# A nanobody against the loop-rich surface of a Tram-like protein

The surface covered by this nanobody, on a bacterial Tram-like protein, consisted mostly of loops, with small contributions from helix and strand. It mixed hydrophobic phenylalanines and leucines with polar asparagines and acidic aspartates.

Target sequence: MNILNEAMKVLKLNLKPFDLTNLTKKKTYLCALNDENLLLIYTGKARFINKDAIFINNLANDFDLKYKYFFTKSPLCSKAKHYLEEKGFHIHAIL

Starting nanobody: DVQLVESGGGLVQPGGSLRLSCAASGFTIGDKLMGWFRQAPGKEREFIGTITRSGGNTWYAVSEKGRFTISRDNSKNTLYLQMNSLRPEDTAVYYCARLRVPGDEEFYKYWGQGTLVTVSS

Folding the sequences together gives this model.
Amino acid sequence: MNILNEAMKVLKLNLKPFDLTNLTKKKTYLCALNDENLLLIYTGKARFINKDAIFINNLANDFDLKYKYFFTKSPLCSKAKHYLEEKGFHIHAIL
Amino acid sequence: DVQLVESGGGLVQPGGSLRLSCAASGFTIGDKLMGWFRQAPGKEREFIGTITRSGGNTWYAVSEKGRFTISRDNSKNTLYLQMNSLRPEDTAVYYCARLRVPGDEEFYKYWGQGTLVTVSS
Repeated sequence: MNILNEAMKVLKLNLKPFDLTNLTKKKTYLCALNDENLLLIYTGKARFINKDAIFINNLANDFDLKYKYFFTKSPLCSKAKHYLEEKGFHIHAIL
Repeated sequence: DVQLVESGGGLVQPGGSLRLSCAASGFTIGDKLMGWFRQAPGKEREFIGTITRSGGNTWYAVSEKGRFTISRDNSKNTLYLQMNSLRPEDTAVYYCARLRVPGDEEFYKYWGQGTLVTVSS
């Protein structure tokens, strides 16, 4: 099961993949969305740190959707998690 | 009240250029995702491009082949579409819109009345 399908199943969301190529050259992120929900996924092997959280929030600001979700199976720094929670993300990490 | 008013349309010869304007009121254009689309007679609405609220990224539909440029002037609360090398196939009513997703043809309820561009000899 790919990470996108796994995330949608865990979050119980019906989302459509969205291509990030025009917004970023980074290859360690996936995106899916519907009328109300934005899902951003980190797929990298490195620990997700605060600078990565700032990048994710800036990327999410290009979307005008009601709910924001962040999903990862990678190690997640607590500072980065708190930053995203403060910015309104629903965080789901499976370590 | 939120309002978007397009202007600058008209008759232009093939190969010509035209700059469309979209004046926004009731909200700050720099805080929102904005885009342009068009609709030719008898055809479905076609997405042209998006400009992000940061102004750092624009996304254009492949069909415009680099002939169109989106910009904005936040001090005038106005969005622009510069169209160059115009062709008869560009004849359509052009609309600006407040978008929810970059590059998506799905639009919020806020869009303008449109401005007609006719490209003909």

Residues are numbered sequentially along each chain, without an antibody numbering scheme. All mutations were in the binder, and each variant was built from and compared with the reference, the best design up to that point. The structures and binding effects were computed estimates that only experiments could confirm.

## Trp59Tyr and Pro102Leu

Trp59 in CDR2 rested against target Asn22, and Pro102 in CDR3 against target Leu23, Asp62 and Phe63. The predicted effect of mutating them was a reduction in binding. The variant could not be placed reliably, leaving the cause unclear.

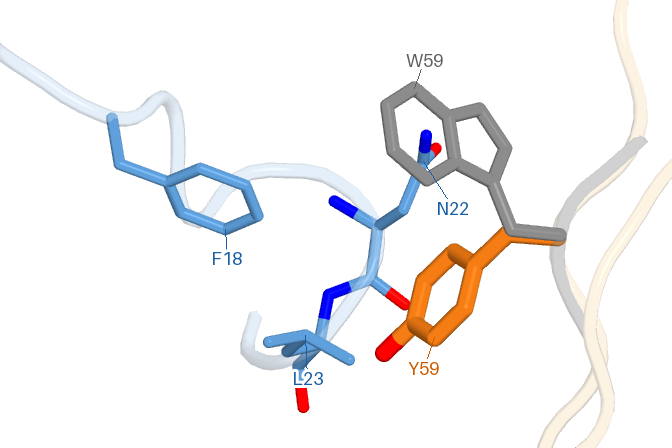
Trp59Tyr overlaid on the reference pose, with the old side chain gray, the new one orange, and target Phe18, Asn22 and Leu23 blue. In every panel, a dashed line is a polar contact in that particular model; the text goes by what most predictions agree on, which may be fewer bonds.

## Leu33Tyr and Trp59Tyr

Binder Leu33 in CDR1 grazed target Asp62, while Trp59 met target Asn22. With tyrosine at both positions, the binder showed a computed loss in affinity. No dependable pose emerged. Trp59Tyr was common to both setbacks, but neither isolated its effect.

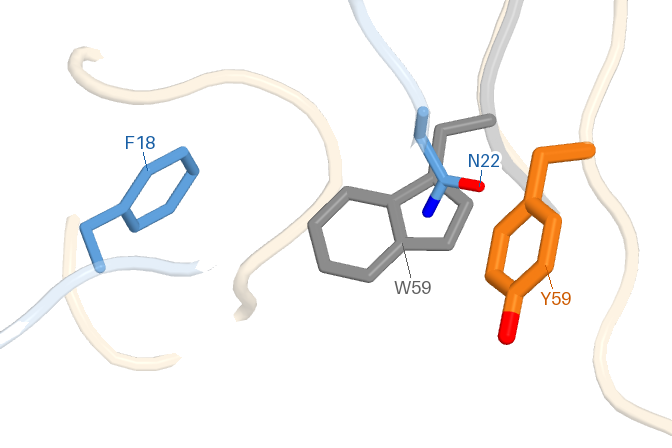
Trp59Tyr beside target Phe18 and Asn22.

## Val101Ile and Pro102Phe

Val101 in CDR3 sat among target Phe18, Leu33, Phe63 and Leu65, and Pro102 met target Leu23, Asp62 and Phe63. Enlarging both left a weaker predicted binder. Its placement was uncertain, though this hydrophobic patch may have lacked room for the added bulk.

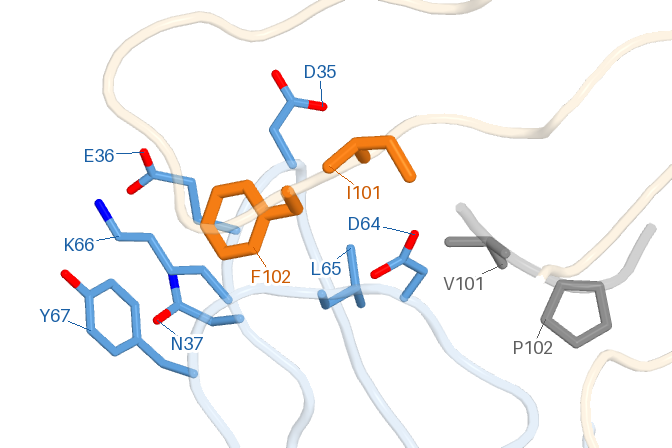
Val101Ile and Pro102Phe overlaid on the reference pose, near target Asp35, Asp64 and Leu65.

## Arg53Ala and Pro102Met

Arg53 in CDR2 lay against target Asn61 and hydrogen-bonded to its backbone; Pro102 touched target Leu23, Asp62 and Phe63. This variant was predicted to bind far more weakly. No trustworthy pose was found, but removing a hydrogen-bond donor and a rigid proline could each have been costly.

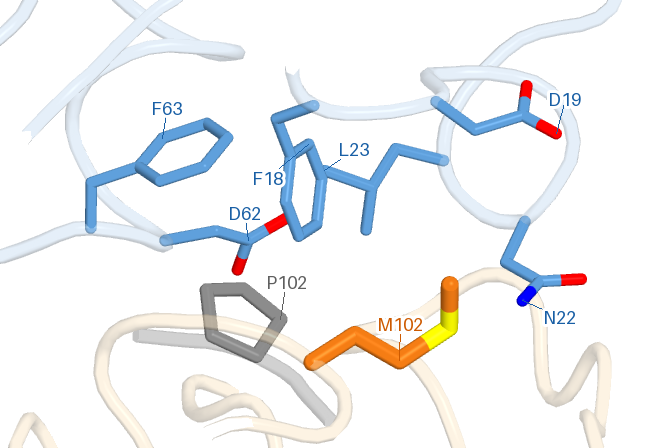
Pro102Met with target Phe18, Leu23, Asp62 and Phe63.

## Leu33Ile and Asn57Ile

Binder Leu33 only brushed target Asp62, as Asn57 in CDR2 did target Leu23. The computed verdict on this pair was strongly favorable, and the variant became the reference.

Ile33 settled against target Asp62 and Phe63, while Ile57 skimmed target Asn22 and Leu23. Binder Ser54 gained a hydrogen bond to target Asp62 and binder Lys109 a salt bridge to target Asp64, although Pro102 left target Leu23. Isoleucine's branching near the backbone may have tightened the fit, but neither mutation could be credited separately.

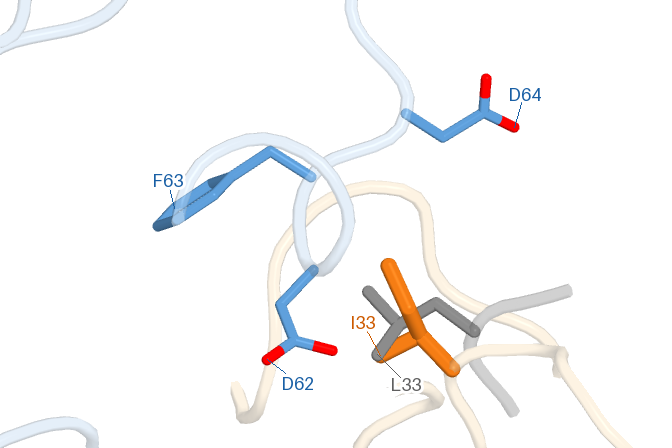
Leu33Ile with target Asp62, Phe63 and Asp64.

## Ile29Phe and Asp104Leu

Neither Ile29 in CDR1 nor Asp104 in CDR3 touched the target consistently. When both were mutated, predicted binding weakened.

Leu104 reached target Phe18, while Phe29 found no steady partner. Binder Lys32 and Arg100 gained polar contacts with target Asp64, and Ile57 settled on target Leu23. However, Ile33 left target Phe63 and Ser54 lost its hydrogen bonds to target Asp62, suggesting an unhelpful shift of the loops.

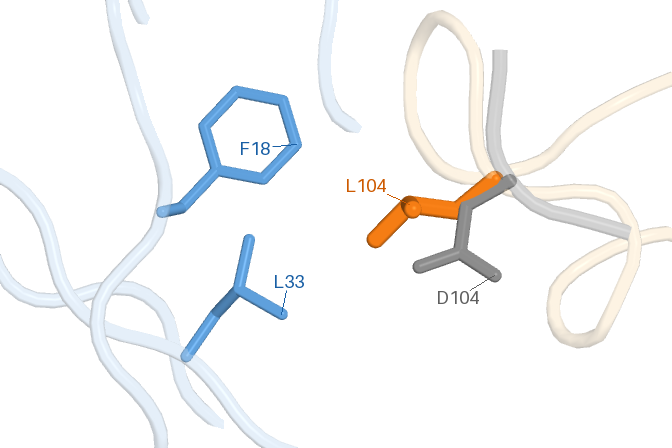
Asp104Leu with target Phe18 and Leu33.

## Leu99Gly and Asp104Leu

Leu99 in CDR3, like Asp104, had no lasting target contact. The modelled effect of this pairing was an improvement, and both mutations were carried forward. Leu104 again met target Phe18, a suitably nonpolar partner, while the Lys109 salt bridge disappeared. Gly99 made no steady contact but may have let the loop settle differently.

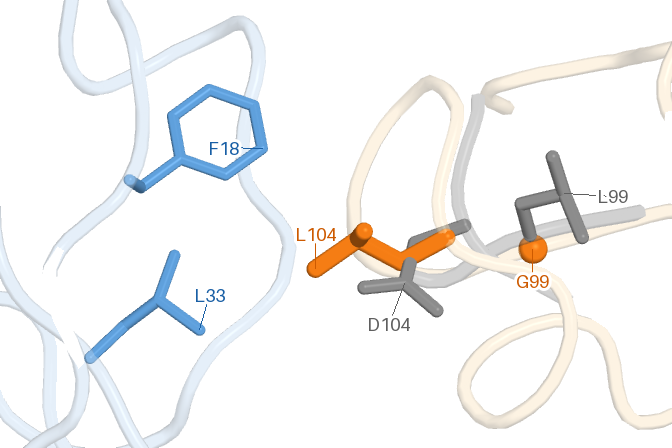
Asp104Leu and Leu99Gly with target Phe18 and Leu33.

## Ser54Arg and Leu104Phe

Ser54 in CDR2 hydrogen-bonded to target Asp62, and Leu104 leaned on target Phe18. After these mutations, the binder showed a large loss in predicted affinity.

Arg54 formed a salt bridge with target Asp62, bonded to the backbone of target Asn58 and touched target Asn61. Phe104 stayed on Phe18, but binder Phe107 left target Asp35. The attractive new contacts did not explain the result; crowding was one possibility.

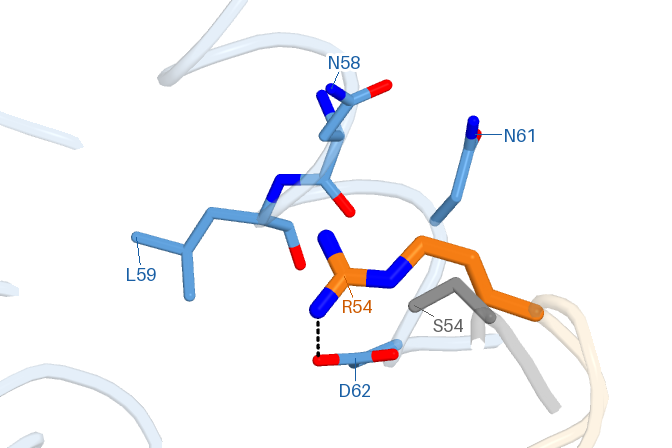
Ser54Arg with target Asn58, Asn61 and Asp62.

## Arg53Leu and Phe107Ile

Arg53 bonded to the backbone of target Asn61 and Phe63, while Phe107 in CDR3 spanned target Leu33, Asn34, Asp35 and Leu65. The aliphatic replacements left a much weaker predicted binder, with no reliable pose. Leucine could not supply arginine's hydrogen bonds, and isoleucine probably covered less surface than the ring.

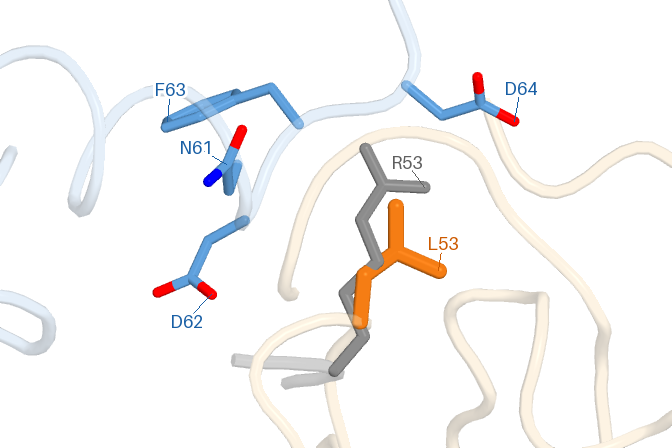
Arg53Leu beside target Asn61 through Asp64.

## Ile33Pro and Leu104Tyr

Ile33 lay against target Asp62 and Phe63, and Leu104 against target Phe18. This variant was computed to bind far more weakly. Tyr104 kept that partner, but Pro33 only grazed target Asp62 and Asp64, and the hydrogen bonds of binder Arg53 and Ser54 changed. Proline may have distorted the backbone beside CDR2.

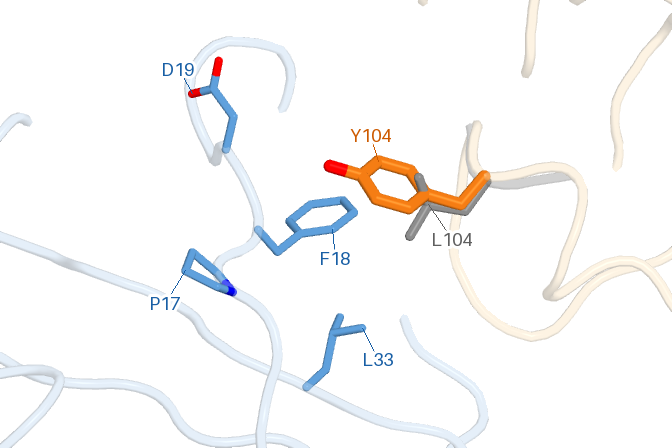
Leu104Tyr with target Pro17, Phe18, Asp19 and Leu33.

## Thr52Tyr and Trp59Tyr

Thr52 in CDR2 touched and hydrogen-bonded to target Asp62, while Trp59 covered target Asn22. The predicted verdict was unfavorable. Tyr52 met target Leu23 and Asp62 without the hydrogen bond, Tyr59 lost steady contact, and Arg53 released target Phe63. Tyrosine may have been too large at one position and a poor fit at the other.

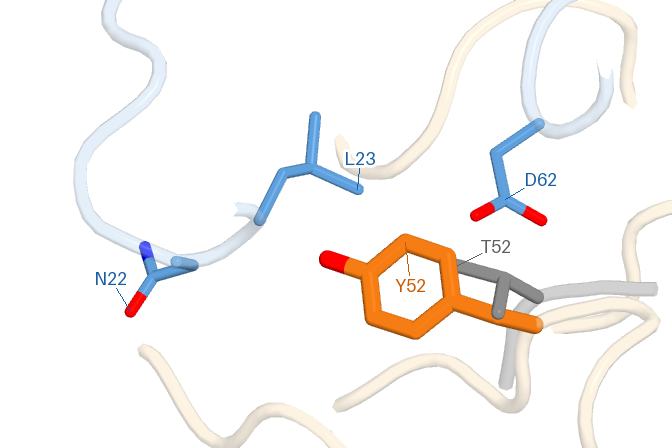
Thr52Tyr with target Asn22, Leu23 and Asp62.

## Arg53Trp and Trp59Thr

Arg53 held the backbone of target Asn61 and Phe63, and Trp59 touched target Asn22. With these mutations introduced, modelled binding weakened. Thr59 retained its partner and Pro102 gained target Asp62, but Trp53 merely brushed Asn61. The lost hydrogen bonds were a plausible cause.

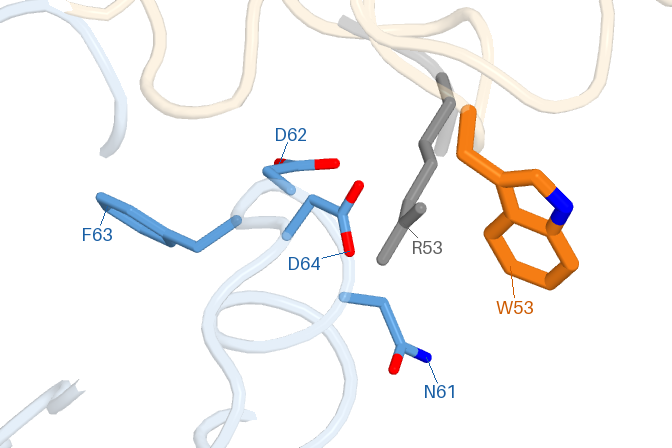
Arg53Trp beside target Asn61 through Asp64.

## Ile33Gln and Pro102Gly

Ile33 contacted target Asp62 and Phe63, and Pro102 target Leu23 and Phe63. The computed effect of replacing them was a large reduction in binding. The complex could not be modelled with confidence, although exchanging proline for glycine might have loosened CDR3.

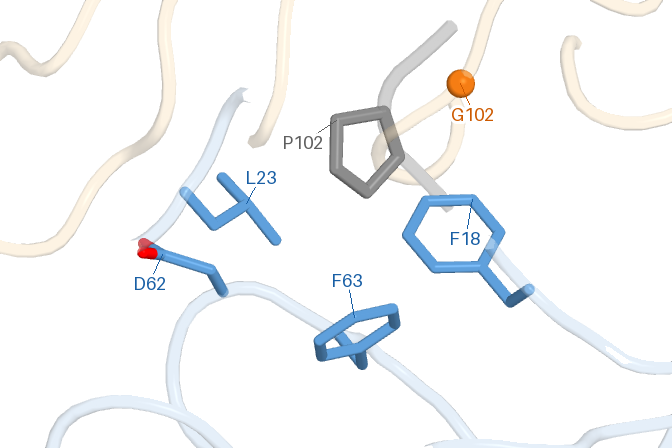
Pro102Gly overlaid on the reference pose, with target Phe18, Leu23, Asp62 and Phe63.

## Arg100Ile and Leu104Tyr

Arg100 in CDR3 formed a salt bridge with target Asp35, bonded to its backbone, and paired main chain to main chain with target Asp64. Leu104 touched target Phe18. After both mutations, the binder showed a predicted loss in affinity.

Ile100 kept the main-chain bond and lay against target Asp35, Asp64 and Leu65, while Tyr104 remained on Phe18. Nonpolar contact apparently substituted poorly for a positive charge between aspartates.

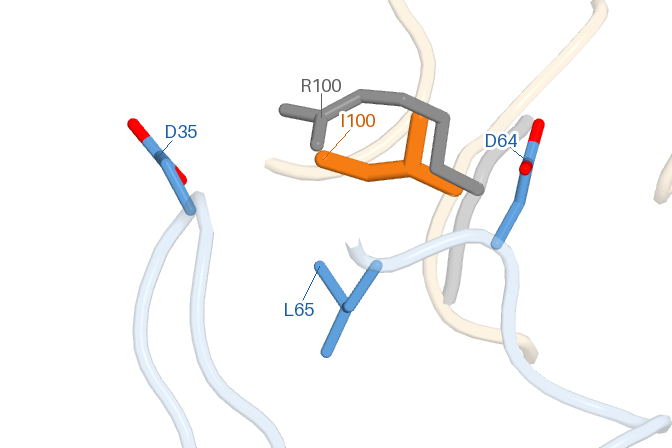
Arg100Ile with target Asp35, Asp64 and Leu65.

## Arg100Pro and Phe107Gly

Arg100 linked target Asp35 and Asp64, and Phe107 covered target Leu33 through Asp35 and Leu65. These mutations left a far weaker predicted binder whose pose was unresolved. Proline lacks both charge and a backbone NH, and glycine has no side chain, so polar and nonpolar contacts probably suffered together.

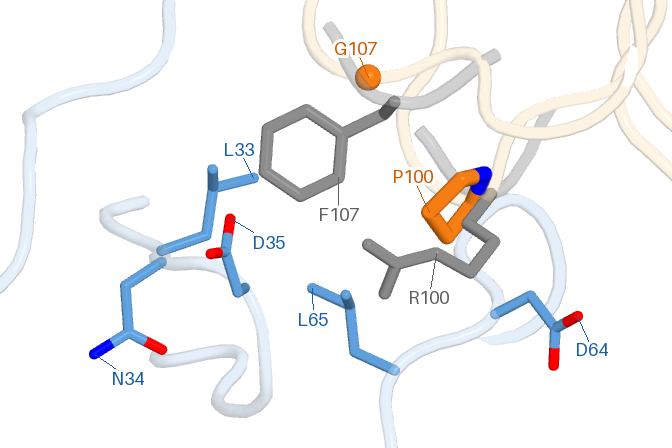
Arg100Pro and Phe107Gly with target Leu33, Asn34, Asp35, Asp64 and Leu65.

## Lys32Phe and Arg100Ile

Lys32 in CDR1 skimmed target Asp64, while Arg100 engaged target Asp35 and Asp64. This variant was expected to bind more weakly than the reference. Phe32 remained peripheral, and Ile100 kept the main-chain bond and touched target Asp64 and Leu65 but lost Asp35, again implicating the missing salt bridge.

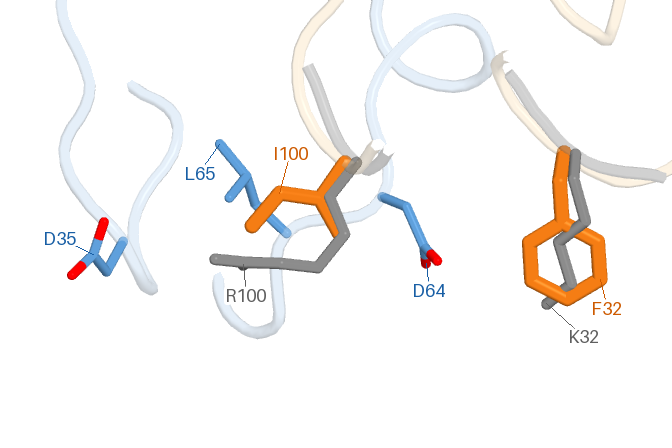
Arg100Ile and Lys32Phe with target Asp35, Asp64 and Leu65.

## Arg53Tyr and Phe107Pro

Arg53 donated hydrogen bonds to the backbone of target Asn61 and Phe63, and Phe107 lay across target Leu33, Asn34, Asp35 and Leu65. The predicted verdict was strongly unfavorable. No convincing pose emerged, but tyrosine probably could not reproduce arginine's bonds, nor proline the ring's broad coverage.

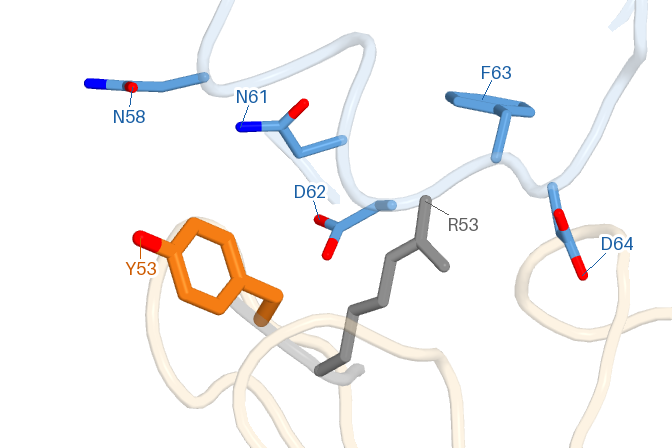
Arg53Tyr beside target Asn58 and Asn61 through Asp64.

## Ile33Asn and Ser54Gly

Ile33 rested on target Asp62 and Phe63, and Ser54 hydrogen-bonded to that same aspartate. With both mutations introduced, computed binding improved, making this variant the reference.

Asn33 bonded to the backbone of target Asp62. Gly54 had no steady contact, and binder Arg53 and Pro102 both released target Phe63. The new amide's hydrogen bond or glycine's conformational freedom may have outweighed these losses, but the contacts alone did not settle it.

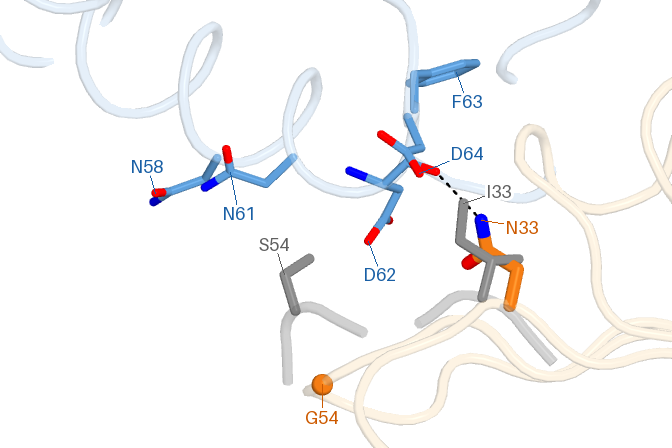
Ile33Asn and Ser54Gly beside target Asn58 and Asn61 through Asp64.

## Ile57Asn and Gly99Glu

Ile57 lightly touched target Asn22, Leu23 and Asp62, while Gly99 had no regular partner. The modelled effect of these mutations was a large reduction in binding.

Asn57 grazed target Leu23 and Asp62, and Glu99 made no steady contact. Binder Arg53 and Pro102 even gained packing, so the contacts did not account for the loss. Glutamate may have strained CDR3 or been repelled by the acidic surface.

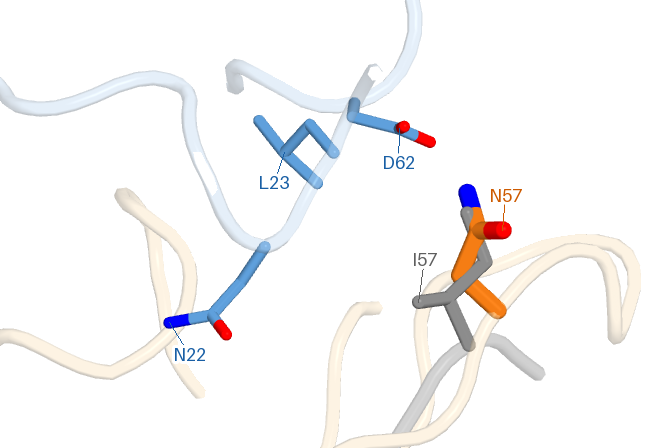
Ile57Asn with target Asn22, Leu23 and Asp62.

## The final design

The best design was the Ile33Asn and Ser54Gly variant, which differed from the start by Leu33Asn, Ser54Gly, Asn57Ile, Leu99Gly and Asp104Leu. It was predicted to bind far better than the starting nanobody, with a confidently modelled interface.

Final nanobody: DVQLVESGGGLVQPGGSLRLSCAASGFTIGDKNMGWFRQAPGKEREFIGTITRGGGITWYAVSEKGRFTISRDNSKNTLYLQMNSLRPEDTAVYYCARGRVPGLEEFYKYWGQGTLVTVSS

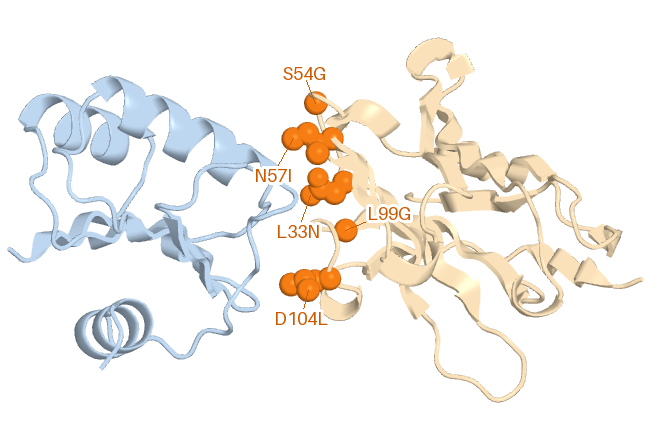
The final complex, with the target pale blue, the binder pale orange, and side chains that differ from the start as orange spheres.

## What this target wants from a binder

The predictions favored a CDR3 that matched both sides of the target's chemistry. Val101, Leu104 and Phe107 supplied nonpolar surface for the patch formed by target Phe18, Leu33, Phe63 and Leu65, while Arg100 offered a positive charge to target Asp35 and a main-chain bond to target Asp64. Around target Asn61 and Asp62, they favored hydrogen-bond donors at binder Arg53 and Asn33, beside a compact Thr52. Trp59 covered target Asn22 and Leu23. Gly54, Ile57 and Gly99 accompanied predicted gains, although each arrived with a second mutation.

The predictions disfavored every variant that replaced binder Arg53, Trp59, Arg100, Pro102 or Phe107, introduced a proline, put an aromatic ring at 104, or placed glutamate at 99. Because the mutations came in pairs, these were patterns to avoid rather than separately established costs.